Client: The target is a cupin from Lachnospiraceae: MKKYSWDGKKGFGVFEESGQWRIAHHVYEETVNGMAAAGTWGIHRDSDEVFVLIRGSAALAVKGAEEDGRMSVFQLEKKQIYMVEAGEPHILILKEDTEVLVIENRNMDNSVKFAAQPEEKEKIETFMKGDIVA

The starting antibody Fv, numbered sequentially along each chain, is: VH: EVQLQQPGPVLVKPGASVRMSCKASGYTSTDLRINWVKQSHGKSLEWIGIITDGKPKAKYNQKFKGKATLTVDTSSSTAYMELNSLTSEDSAVYYCTRWTWDAESDERKVYWGQGTSVTVSS VL: DVVLTQTPLSLPVNIGDQASISCKSTKSLLYIGFLNFLDWYLQKPGQSPQLLIYLASNRKSGVPDRFSGSGSGTDFTLKISRVEAEDLGVYYCFQDLYDYTFGSGTKLEIK

Computed backbone of the complex, before any changes:
């Protein structure tokens, strides 16, 4: 049995790799996972990515893999598990004092990033400024 | 810095097998994901397959099923390709390569070995 | 079964000329409405291929801005606005949406 604790290190970090998967985390850092970094979609082509809100407030933006690529933005809720599927574009946005657990494949090499359109970025900004409690 | 090291030229006889290595260094991860590519003289590049330490471990271009066998030794960070039943059509340069998205530069990066030249002659 | 067909197969140019290379795919490389999984490589004599353009139009850092990529779906173009001596070699398009496929190649050479 192994136990891992948050040590206050900001940004993205890995707690442990185990077999083909890893336990990782996001801790708020404005330029890494805050609103300032919310201009770039990420895709992991070979891995699902699981997010669990531990404390604070975070949003998850996703787009469909369909041709029209419809965008949605969700508030992460405690006691909920969110899985972004392989091939699904996403952006995770943390507010201050926020910690999110991440579970994903150990190897993330087959990933791609691309710029969000101005309209998409504005939608995320508007969502983050509003009351994101449902 | 990621580097892929391949052995120098080899000369082999028809009907034999050859096994070549691709040693990876400079990785920040303990896993391997290595593609193999064939280039015959005067011809285009052909993808042979990919080897990982995941599941499935290997995926092959249908053209190379039965010809190529891909393996990996994670303890030595080395990928291997074996070509069997060699003919003159197997004479080529064989590259190992890794394609990734680099987090620091936020762009696609591709790392190539220098290639192993295989010559099949009687 | 994706086939990438490049035209021309040989492209003789003078230094300073504009060059244009076409790549056509038998299947659409368009993913999620606007993302095209098509890269361009240059292989100089005696060297491994080097990445120039990824996702149809994104120039890799360190690649001169005289290189540009365009196109979508099944039809793609690489342009070199003013050819220099170091641009000579064989150009390949490449797709990784449906396994991995290289194009037929285009040799850029001096007239």
């Amino acid at each position: 049995m192994k136990k891992y604790s948050w040590d206050g290190k900001k940004g993205f970090g890995v707690f442990e790799e185990s077999g083909q998967w890893r336990i990782a985390h996001h801790v708020y850092e404005e330029t890494v996972n805050g609103m300032a970094a919310a201009g770039t979609w990420g895709i992991h082509r070979d891995s699902d990515e699981v997010f669990v809100l531990i404390r604070g407030s975070a949003a998850l933006a996703v787009k469909g893999a369909e041709e029209d690529g419809r965008m949605s933005v969700f508030q992460l809720e405690k006691k909920q598990i969110y899985m972004v599927e392989a091939g699904e574009p996403h952006i995770l946005i943390l507010k201050e004092d926020t910690e999110v657990l991440v579970i994903e494949n150990r190897n993330m090499d087959n990933s791609v990033k691309f710029a969000a359109q101005p309209e998409e970025k504005e939608k995320i900004e508007t969502f983050m400024k509003g009351d994101i409690v449902a | 810095e990621v580097q892929l090291q391949q052995p120098g030229p080899v000369l082999v006889k028809p009907g034999a097998s050859v096994r070549m290595s691709c040693k990876a260094s400079g990785y920040t991860s303990t896993d391997l994901r290595i593609n193999w590519v064939k280039q015959s003289h005067g011809k285009s590049l052909e993808w042979i397959g990919i080897i990982t330490d995941g599941k499935p471990k290997a995926k092959y271009n249908q053209k190379f099923k039965g010809k190529a066998t891909l393996t990996v030794d994670t303890s030595s960070s080395t990928a291997y390709m074996e070509l069997n039943s060699l003919t003159s059509e197997d004479s080529a340069v064989y590259y190992c390569t890794r394609w990734t998205w680099d987090a620091e530069s936020d762009e696609r990066k591709v790392y190539w070995g220098q290639g192993t030249s295989v010559t099949v002659s009687s | 079964d994706v086939v990438l067909t490049q035209t021309p197969l040989s492209l003789p140019v003078n230094i300073g000329d504009q060059a244009s290379i076409s790549c056509k795919s038998t299947k659409s490389l368009l993913y999620i409405g606007f993302l095209n999984f098509l890269d361009w490589y240059l292989q100089k004599p005696g060297q491994s291929p080097q990445l120039l353009i990824y996702l149809a139009s994104n120039r890799k850092s360190g690649v001169p801005d005289r290189f540009s990529g365009s196109g979508s779906g099944t039809d793609f173009t690489l342009k070199i606005s003013r050819v220099e001596a170091e641009d000579l070699g064989v150009y390949y398009c490449f797709q990784d949406l449906y396994d991995y496929t290289f194009g037929s190649g285009t040799k850029l050479e001096i007239k």

Consultant: All structures and binding changes here come from a model's prediction and assessment of each variant's interface, not from measurement.

Client: The first round is light-chain G33S/L35M. What happens?

Consultant: G33 grazes target E67, and L35 rests against target F114. The variant is a poorer predicted binder, so the starting design remains our template, the best so far. No reliable pose emerges, leaving no contacts to explain why.

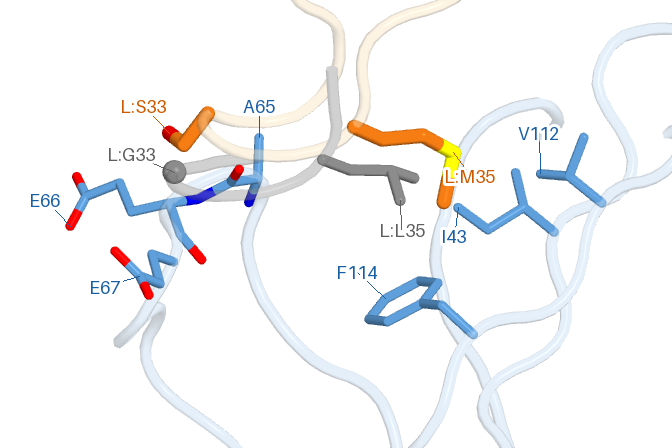
Light-chain G33S/L35M near target E67 and F114, with old side chains gray, new ones orange and target residues blue. Dashes in these pictures mark polar contacts in a single prediction; the text counts only contacts that most of the models share.

Client: What about heavy-chain G54Y with light-chain D96F?

Consultant: G54 skims target Q20, while D96 holds target R45 through a salt bridge and a backbone hydrogen bond. This pair gives a poorer predicted binder with an uncertain pose. Phenylalanine cannot form that bridge and tyrosine may crowd the glycine's site, so either could be responsible.

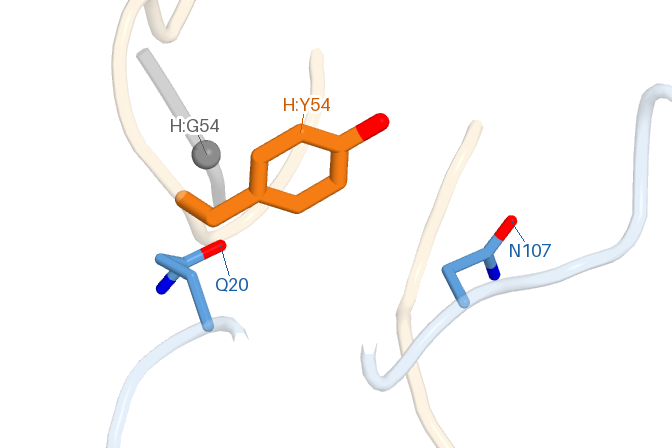
Heavy-chain G54Y, laid onto the earlier design's pose, near target Q20 and N107.

Client: And heavy-chain D31A with light-chain L35V?

Consultant: D31 touches and hydrogen-bonds to target N107, and L35 meets target F114. The result is a far better predicted binder and becomes the template. A31 fits against target R106 and N107, with a backbone hydrogen bond to the latter, while V35 keeps the F114 contact. Heavy-chain R33 also gains target N107, and light-chain Y31 gains target I43. Smaller side chains may let the loops settle closer, though neither change can be credited alone.

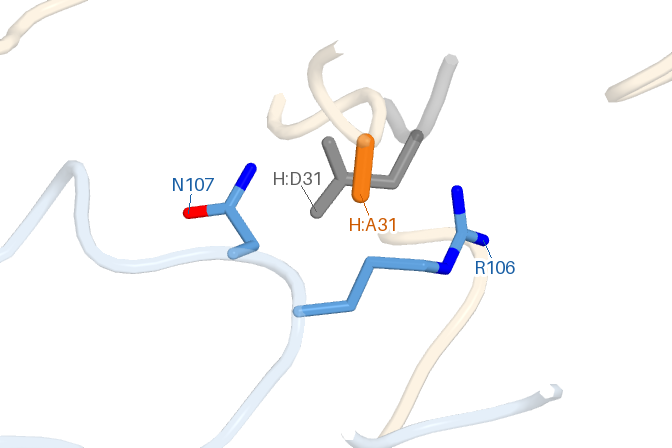
Heavy-chain D31A beside target R106 and N107.

Client: How does heavy-chain T100R fare?

Consultant: T100, in CDR-H3, touches and hydrogen-bonds to target D109. The variant is a comparable predicted binder, and the template stays. Arginine makes a salt bridge to the same aspartate, perhaps just exchanging one adequate polar contact for another.

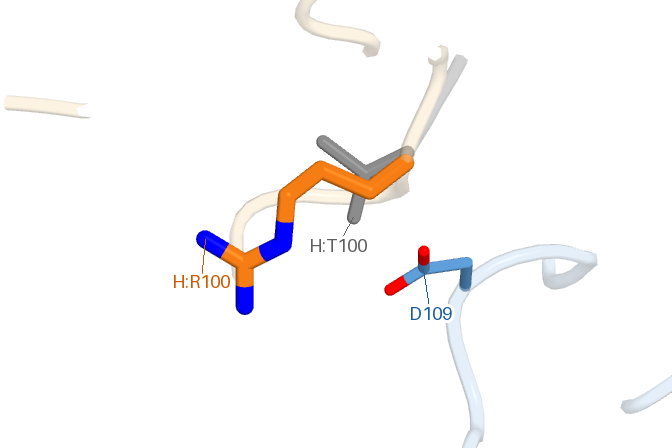
Heavy-chain T100R beside target D109.

Client: What comes of heavy-chain D53E with light-chain I32Y?

Consultant: D53 forms a salt bridge with target R106, and I32 lies against target A65 and P89. Together the changes make a better predicted binder, our new template. Y32 keeps those contacts and adds target K63 and G64, while nearby light-chain F34 gains target W41, I43 and P89. E53 hardly reaches R106 here. Broader CDR-L1 packing seems the likelier cause, but the changes are not separated.

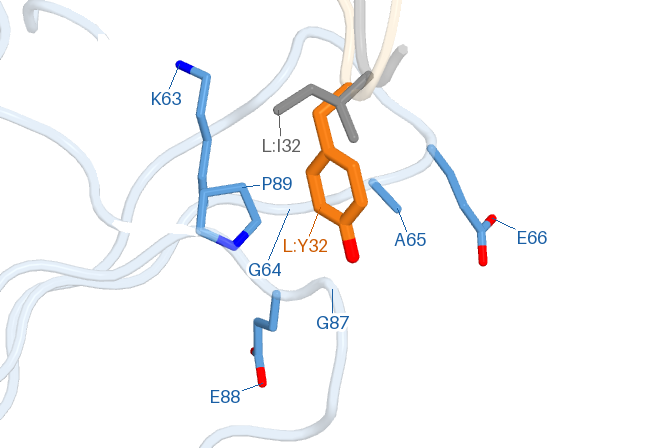
Light-chain I32Y among target K63, G64, A65 and P89.

Client: And heavy-chain W99Y with light-chain L55M?

Consultant: W99 only brushes target D109, whereas L55, in CDR-L2, sits against target V112 and F114. We get a poorer predicted binder and keep the template. Y99 remains marginal, M55 loses F114, and light-chain F34 loses target W41 and I43. Flexible methionine may support this hydrophobic patch less well.

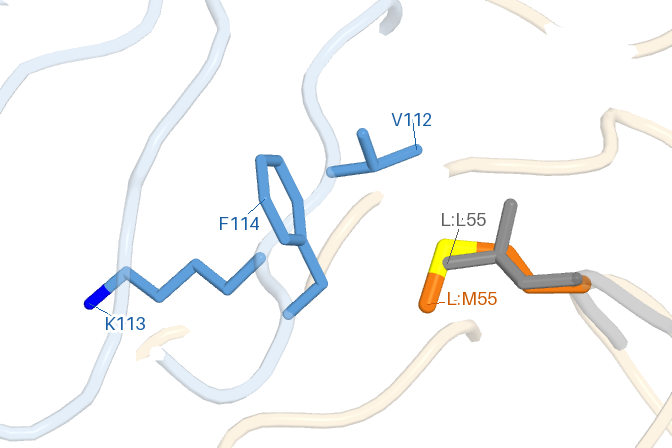
Light-chain L55M beside target V112, K113 and F114.

Client: What does heavy-chain R33S with light-chain L55I do?

Consultant: R33 makes a salt bridge to target D46 and contacts target N107 and N110; L55 covers target V112 and F114. The variant is a poorer predicted binder. I55 retains the leucine's partners, but S33 only grazes target N107 and D109. At target R45, light-chain D96 regains a salt bridge the template lacks, while light-chain L97 loses a backbone hydrogen bond. Losing the arginine's reach and charge is the likeliest cost.

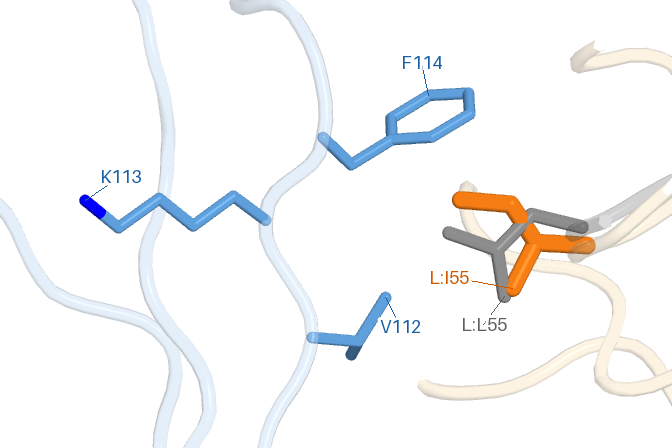
Light-chain L55I beside target V112, K113 and F114.

Client: How about light-chain Y31Q/Y32R?

Consultant: Y31 lies against target I43 and G87, hydrogen-bonding to the G87 backbone. Y32 spans target K63, G64, A65 and P89. Replacing both yields a far poorer predicted binder. Q31 finds no stable partner, although R32 takes over the G87 bond and touches target A65, E88 and P89. Light-chain F34 loses target W41 and I43, and heavy-chain R108 approaches the like-charged target R45. The rings probably provide a fit that flexible polar side chains cannot.

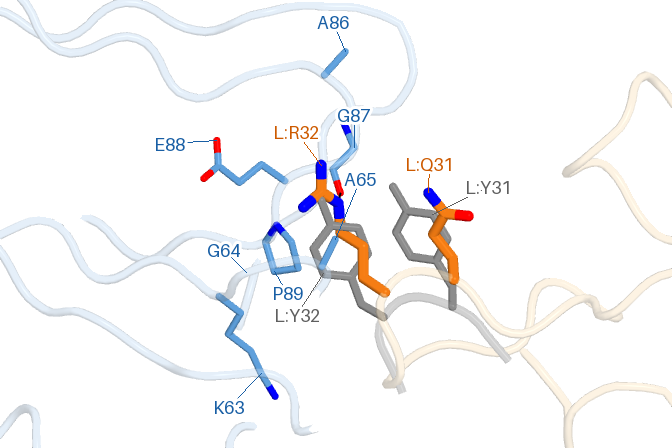
Light-chain Y31Q/Y32R near target A65, G87, E88 and P89.

Client: And heavy-chain S29K with light-chain F37L?

Consultant: S29 skims target E17 and R106, while F37 presses against target R45 and V112. This round produces a far poorer predicted binder. K29 stays peripheral, and L37 keeps only V112. Light-chain Y31, Y32 and F34 shift their contacts too, losing packing against target G87, K63 and W41 respectively, despite some gains. The F37 ring may help position the whole loop, though the added lysine could also matter.

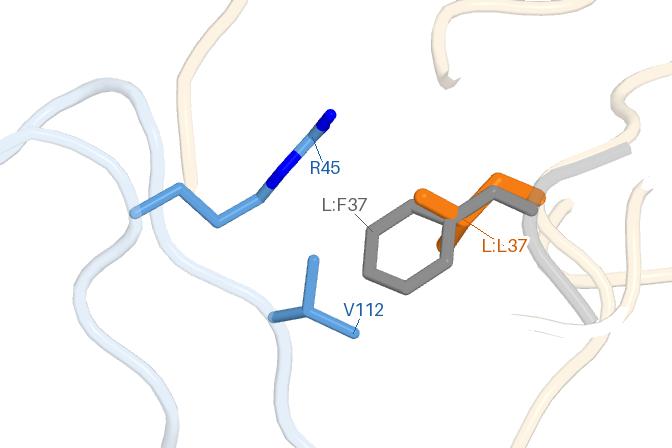
Light-chain F37L beside target R45 and V112.

Client: What happens with heavy-chain A31W and light-chain N58W?

Consultant: A31 touches target R106 and bonds through its backbone to target N107; N58 scarcely meets target F114. The pair makes a poorer predicted binder. W31 spreads over target G19, Q20, R106 and N107, and W58 over target F114 and A115. However, heavy-chain R33 loses N107, and light-chain L97 loses its bond to target R45. The extra bulk may disturb more useful contacts than it creates.

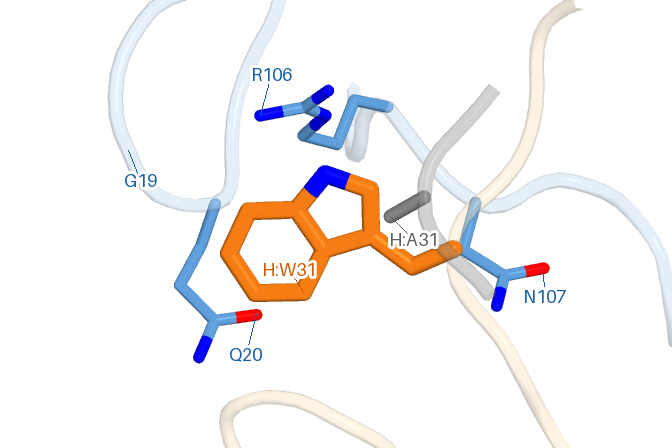
Heavy-chain A31W among target G19, Q20, R106 and N107.

Client: And heavy-chain A103F?

Consultant: A103, in CDR-H3, has no consistent contact with the target. The variant is a better predicted binder and becomes the template. F103 reaches target H44, S111 and K113. This single change earns the credit, probably because the ring covers unused surface without displacing other contacts.

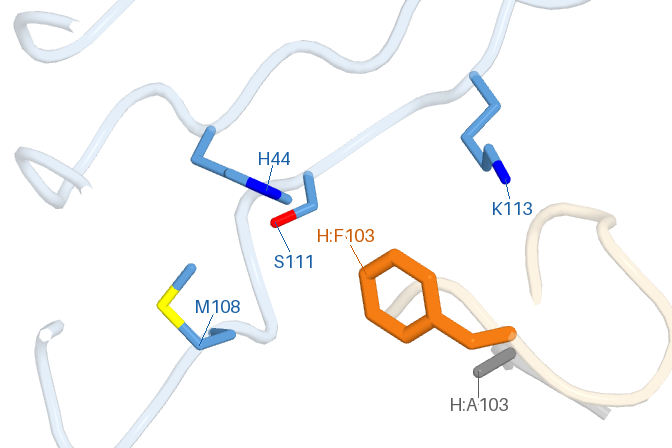
Heavy-chain A103F among target H44, M108, S111 and K113.

Client: What about heavy-chain A31T/D106N?

Consultant: A31 meets target R106 and N107, and D106 rests against target K113, forming a salt bridge. As a predicted binder the variant is about level, so the template stands. T31 keeps the backbone bond to N107, and N106 still touches K113 without the bridge. The template's salt bridge between heavy-chain E53 and target R106 also goes, suggesting that neither charge pair is essential.

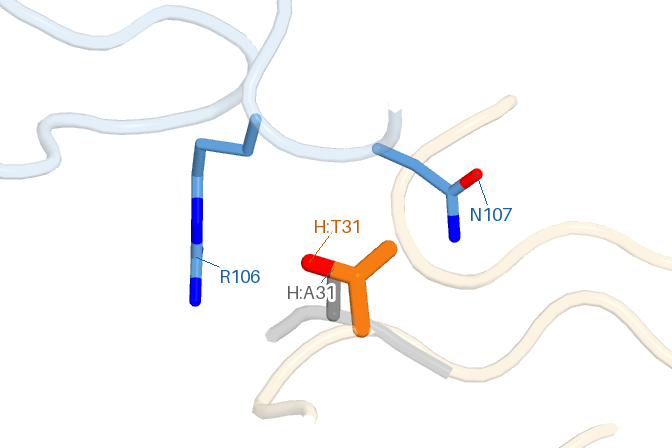
Heavy-chain A31T beside target R106 and N107.

Client: How does heavy-chain F103T with light-chain L55M fare?

Consultant: F103 covers target H44, S111 and K113, and L55 touches target V112 and F114. A far poorer predicted binder results. T103 has no lasting contact, M55 again loses F114, and light-chain F34 again loses target W41 and I43. Light-chain L97 also gives up its bond to target R45. Weakening separate patches together probably explains the size of the drop.

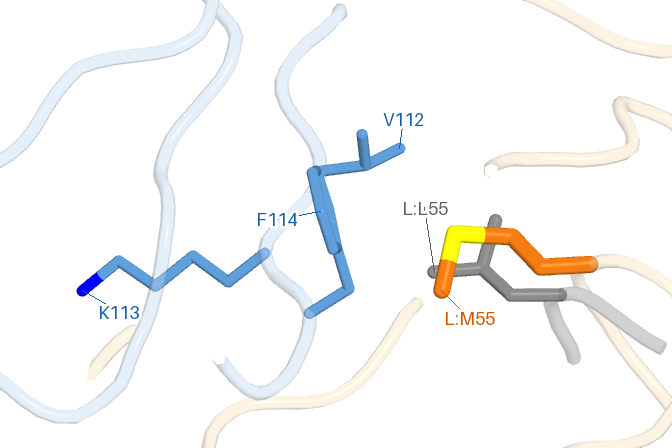
Light-chain L55M near target V112, K113 and F114.

Client: And light-chain F34L?

Consultant: F34 nestles among target W41, I43, K63, P89 and F114. Leucine gives a similar predicted binder, leaving the template unchanged. It keeps all those partners except I43. Meanwhile light-chain L55 loses F114, and heavy-chain F103 gains target M108. A smaller hydrophobic side chain apparently suffices here.

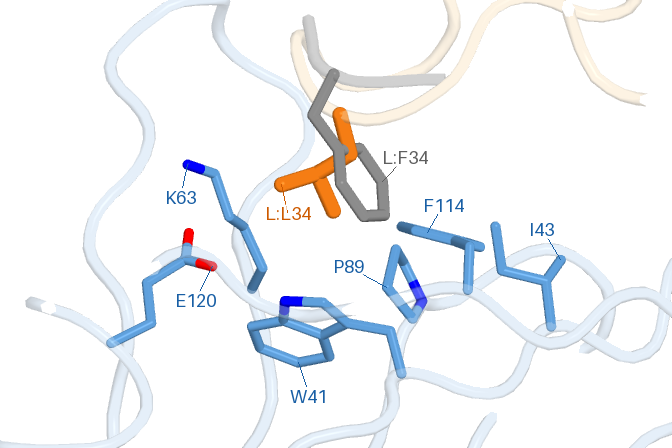
Light-chain F34L among target W41, I43, K63, P89 and F114.

Client: What if heavy-chain A31T accompanies light-chain F34L?

Consultant: A31 starts against target R106 and N107, and F34 in the patch around target W41. The combination is neither a clearly better nor a clearly poorer predicted binder, and is not carried forward. L34 behaves as before. T31 adds a hydrogen bond to N107, but heavy-chain E53 loses its bridge to R106, so the effects may offset each other.

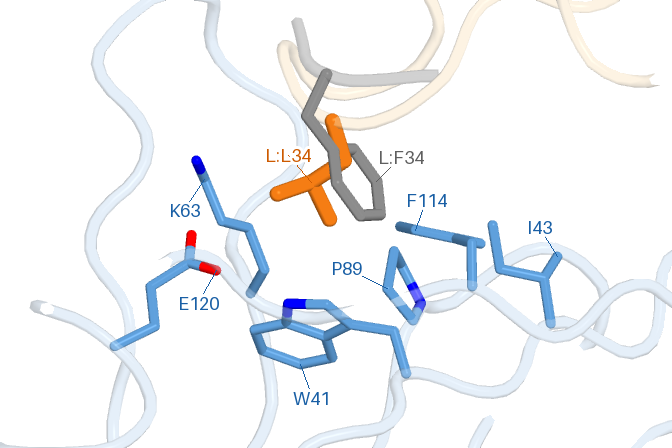
Light-chain F34L near target W41, I43, K63, P89 and F114.

Client: And heavy-chain A31T/G54N?

Consultant: A31 contacts target R106 and N107, and the G54 backbone now hydrogen-bonds to target Q20. This is a roughly equivalent predicted binder, so the template holds. T31 again adds its bond to N107, heavy-chain E53 loses its bridge, and N54 only brushes Q20. These polar contacts seem exchangeable at little cost.

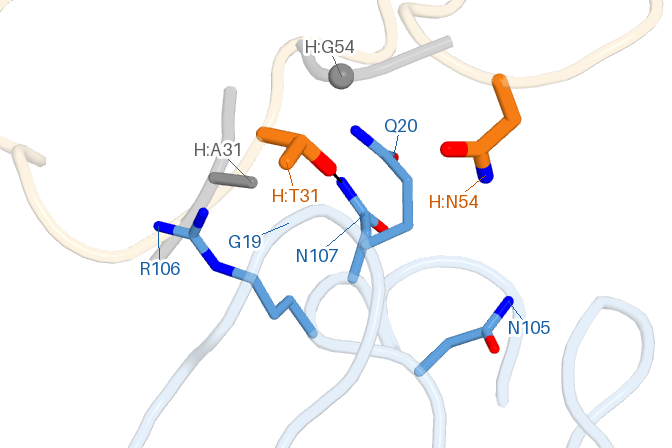
Heavy-chain A31T/G54N near target Q20, R106 and N107.

Client: Which design is best overall?

Consultant: The one carrying heavy-chain D31A/D53E/A103F and light-chain I32Y/L35V. It is a far better predicted binder than the start, with a confidently modelled interface: VH: EVQLQQPGPVLVKPGASVRMSCKASGYTSTALRINWVKQSHGKSLEWIGIITEGKPKAKYNQKFKGKATLTVDTSSSTAYMELNSLTSEDSAVYYCTRWTWDFESDERKVYWGQGTSVTVSS VL: DVVLTQTPLSLPVNIGDQASISCKSTKSLLYYGFVNFLDWYLQKPGQSPQLLIYLASNRKSGVPDRFSGSGSGTDFTLKISRVEAEDLGVYYCFQDLYDYTFGSGTKLEIK

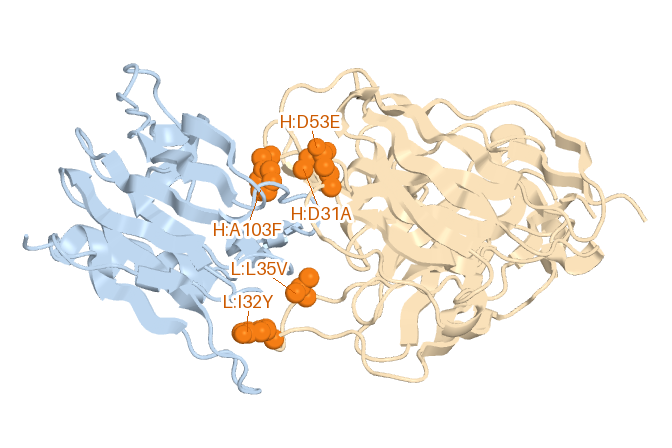
The final complex, with the target pale blue, the binder pale orange and side chains that differ from the start as orange spheres.

Client: So what does this target want from a binder?

Consultant: The predictions favor broad aromatic and hydrophobic coverage from the light chain. That means Y31 against target I43 and G87, Y32 across target K63 to A65 and P89, and F37 against target R45 and V112. Around target F114, they favor light-chain V35 and L55, with phenylalanine or leucine at 34. The backbones of light-chain D96 and L97 hold target R45.

On the heavy chain, they favor arginines facing the target's acids, R33 at D46 and R98 at D109, with threonine or arginine at 100 also engaging D109. The rings of heavy-chain W101 and F103 cover the target strand from S111 to K113. Heavy-chain position 31 suits a small residue, alanine or threonine, beside target N107.

The predictions argue against replacing the light-chain tyrosines or heavy-chain F103 with polar residues, shortening heavy-chain R33 or light-chain F37, putting methionine at light-chain 55, or adding tryptophans at heavy-chain 31 and light-chain 58. Those warnings all come from paired changes, so individual blame is uncertain. Extra contacts appear most useful when the existing packing survives.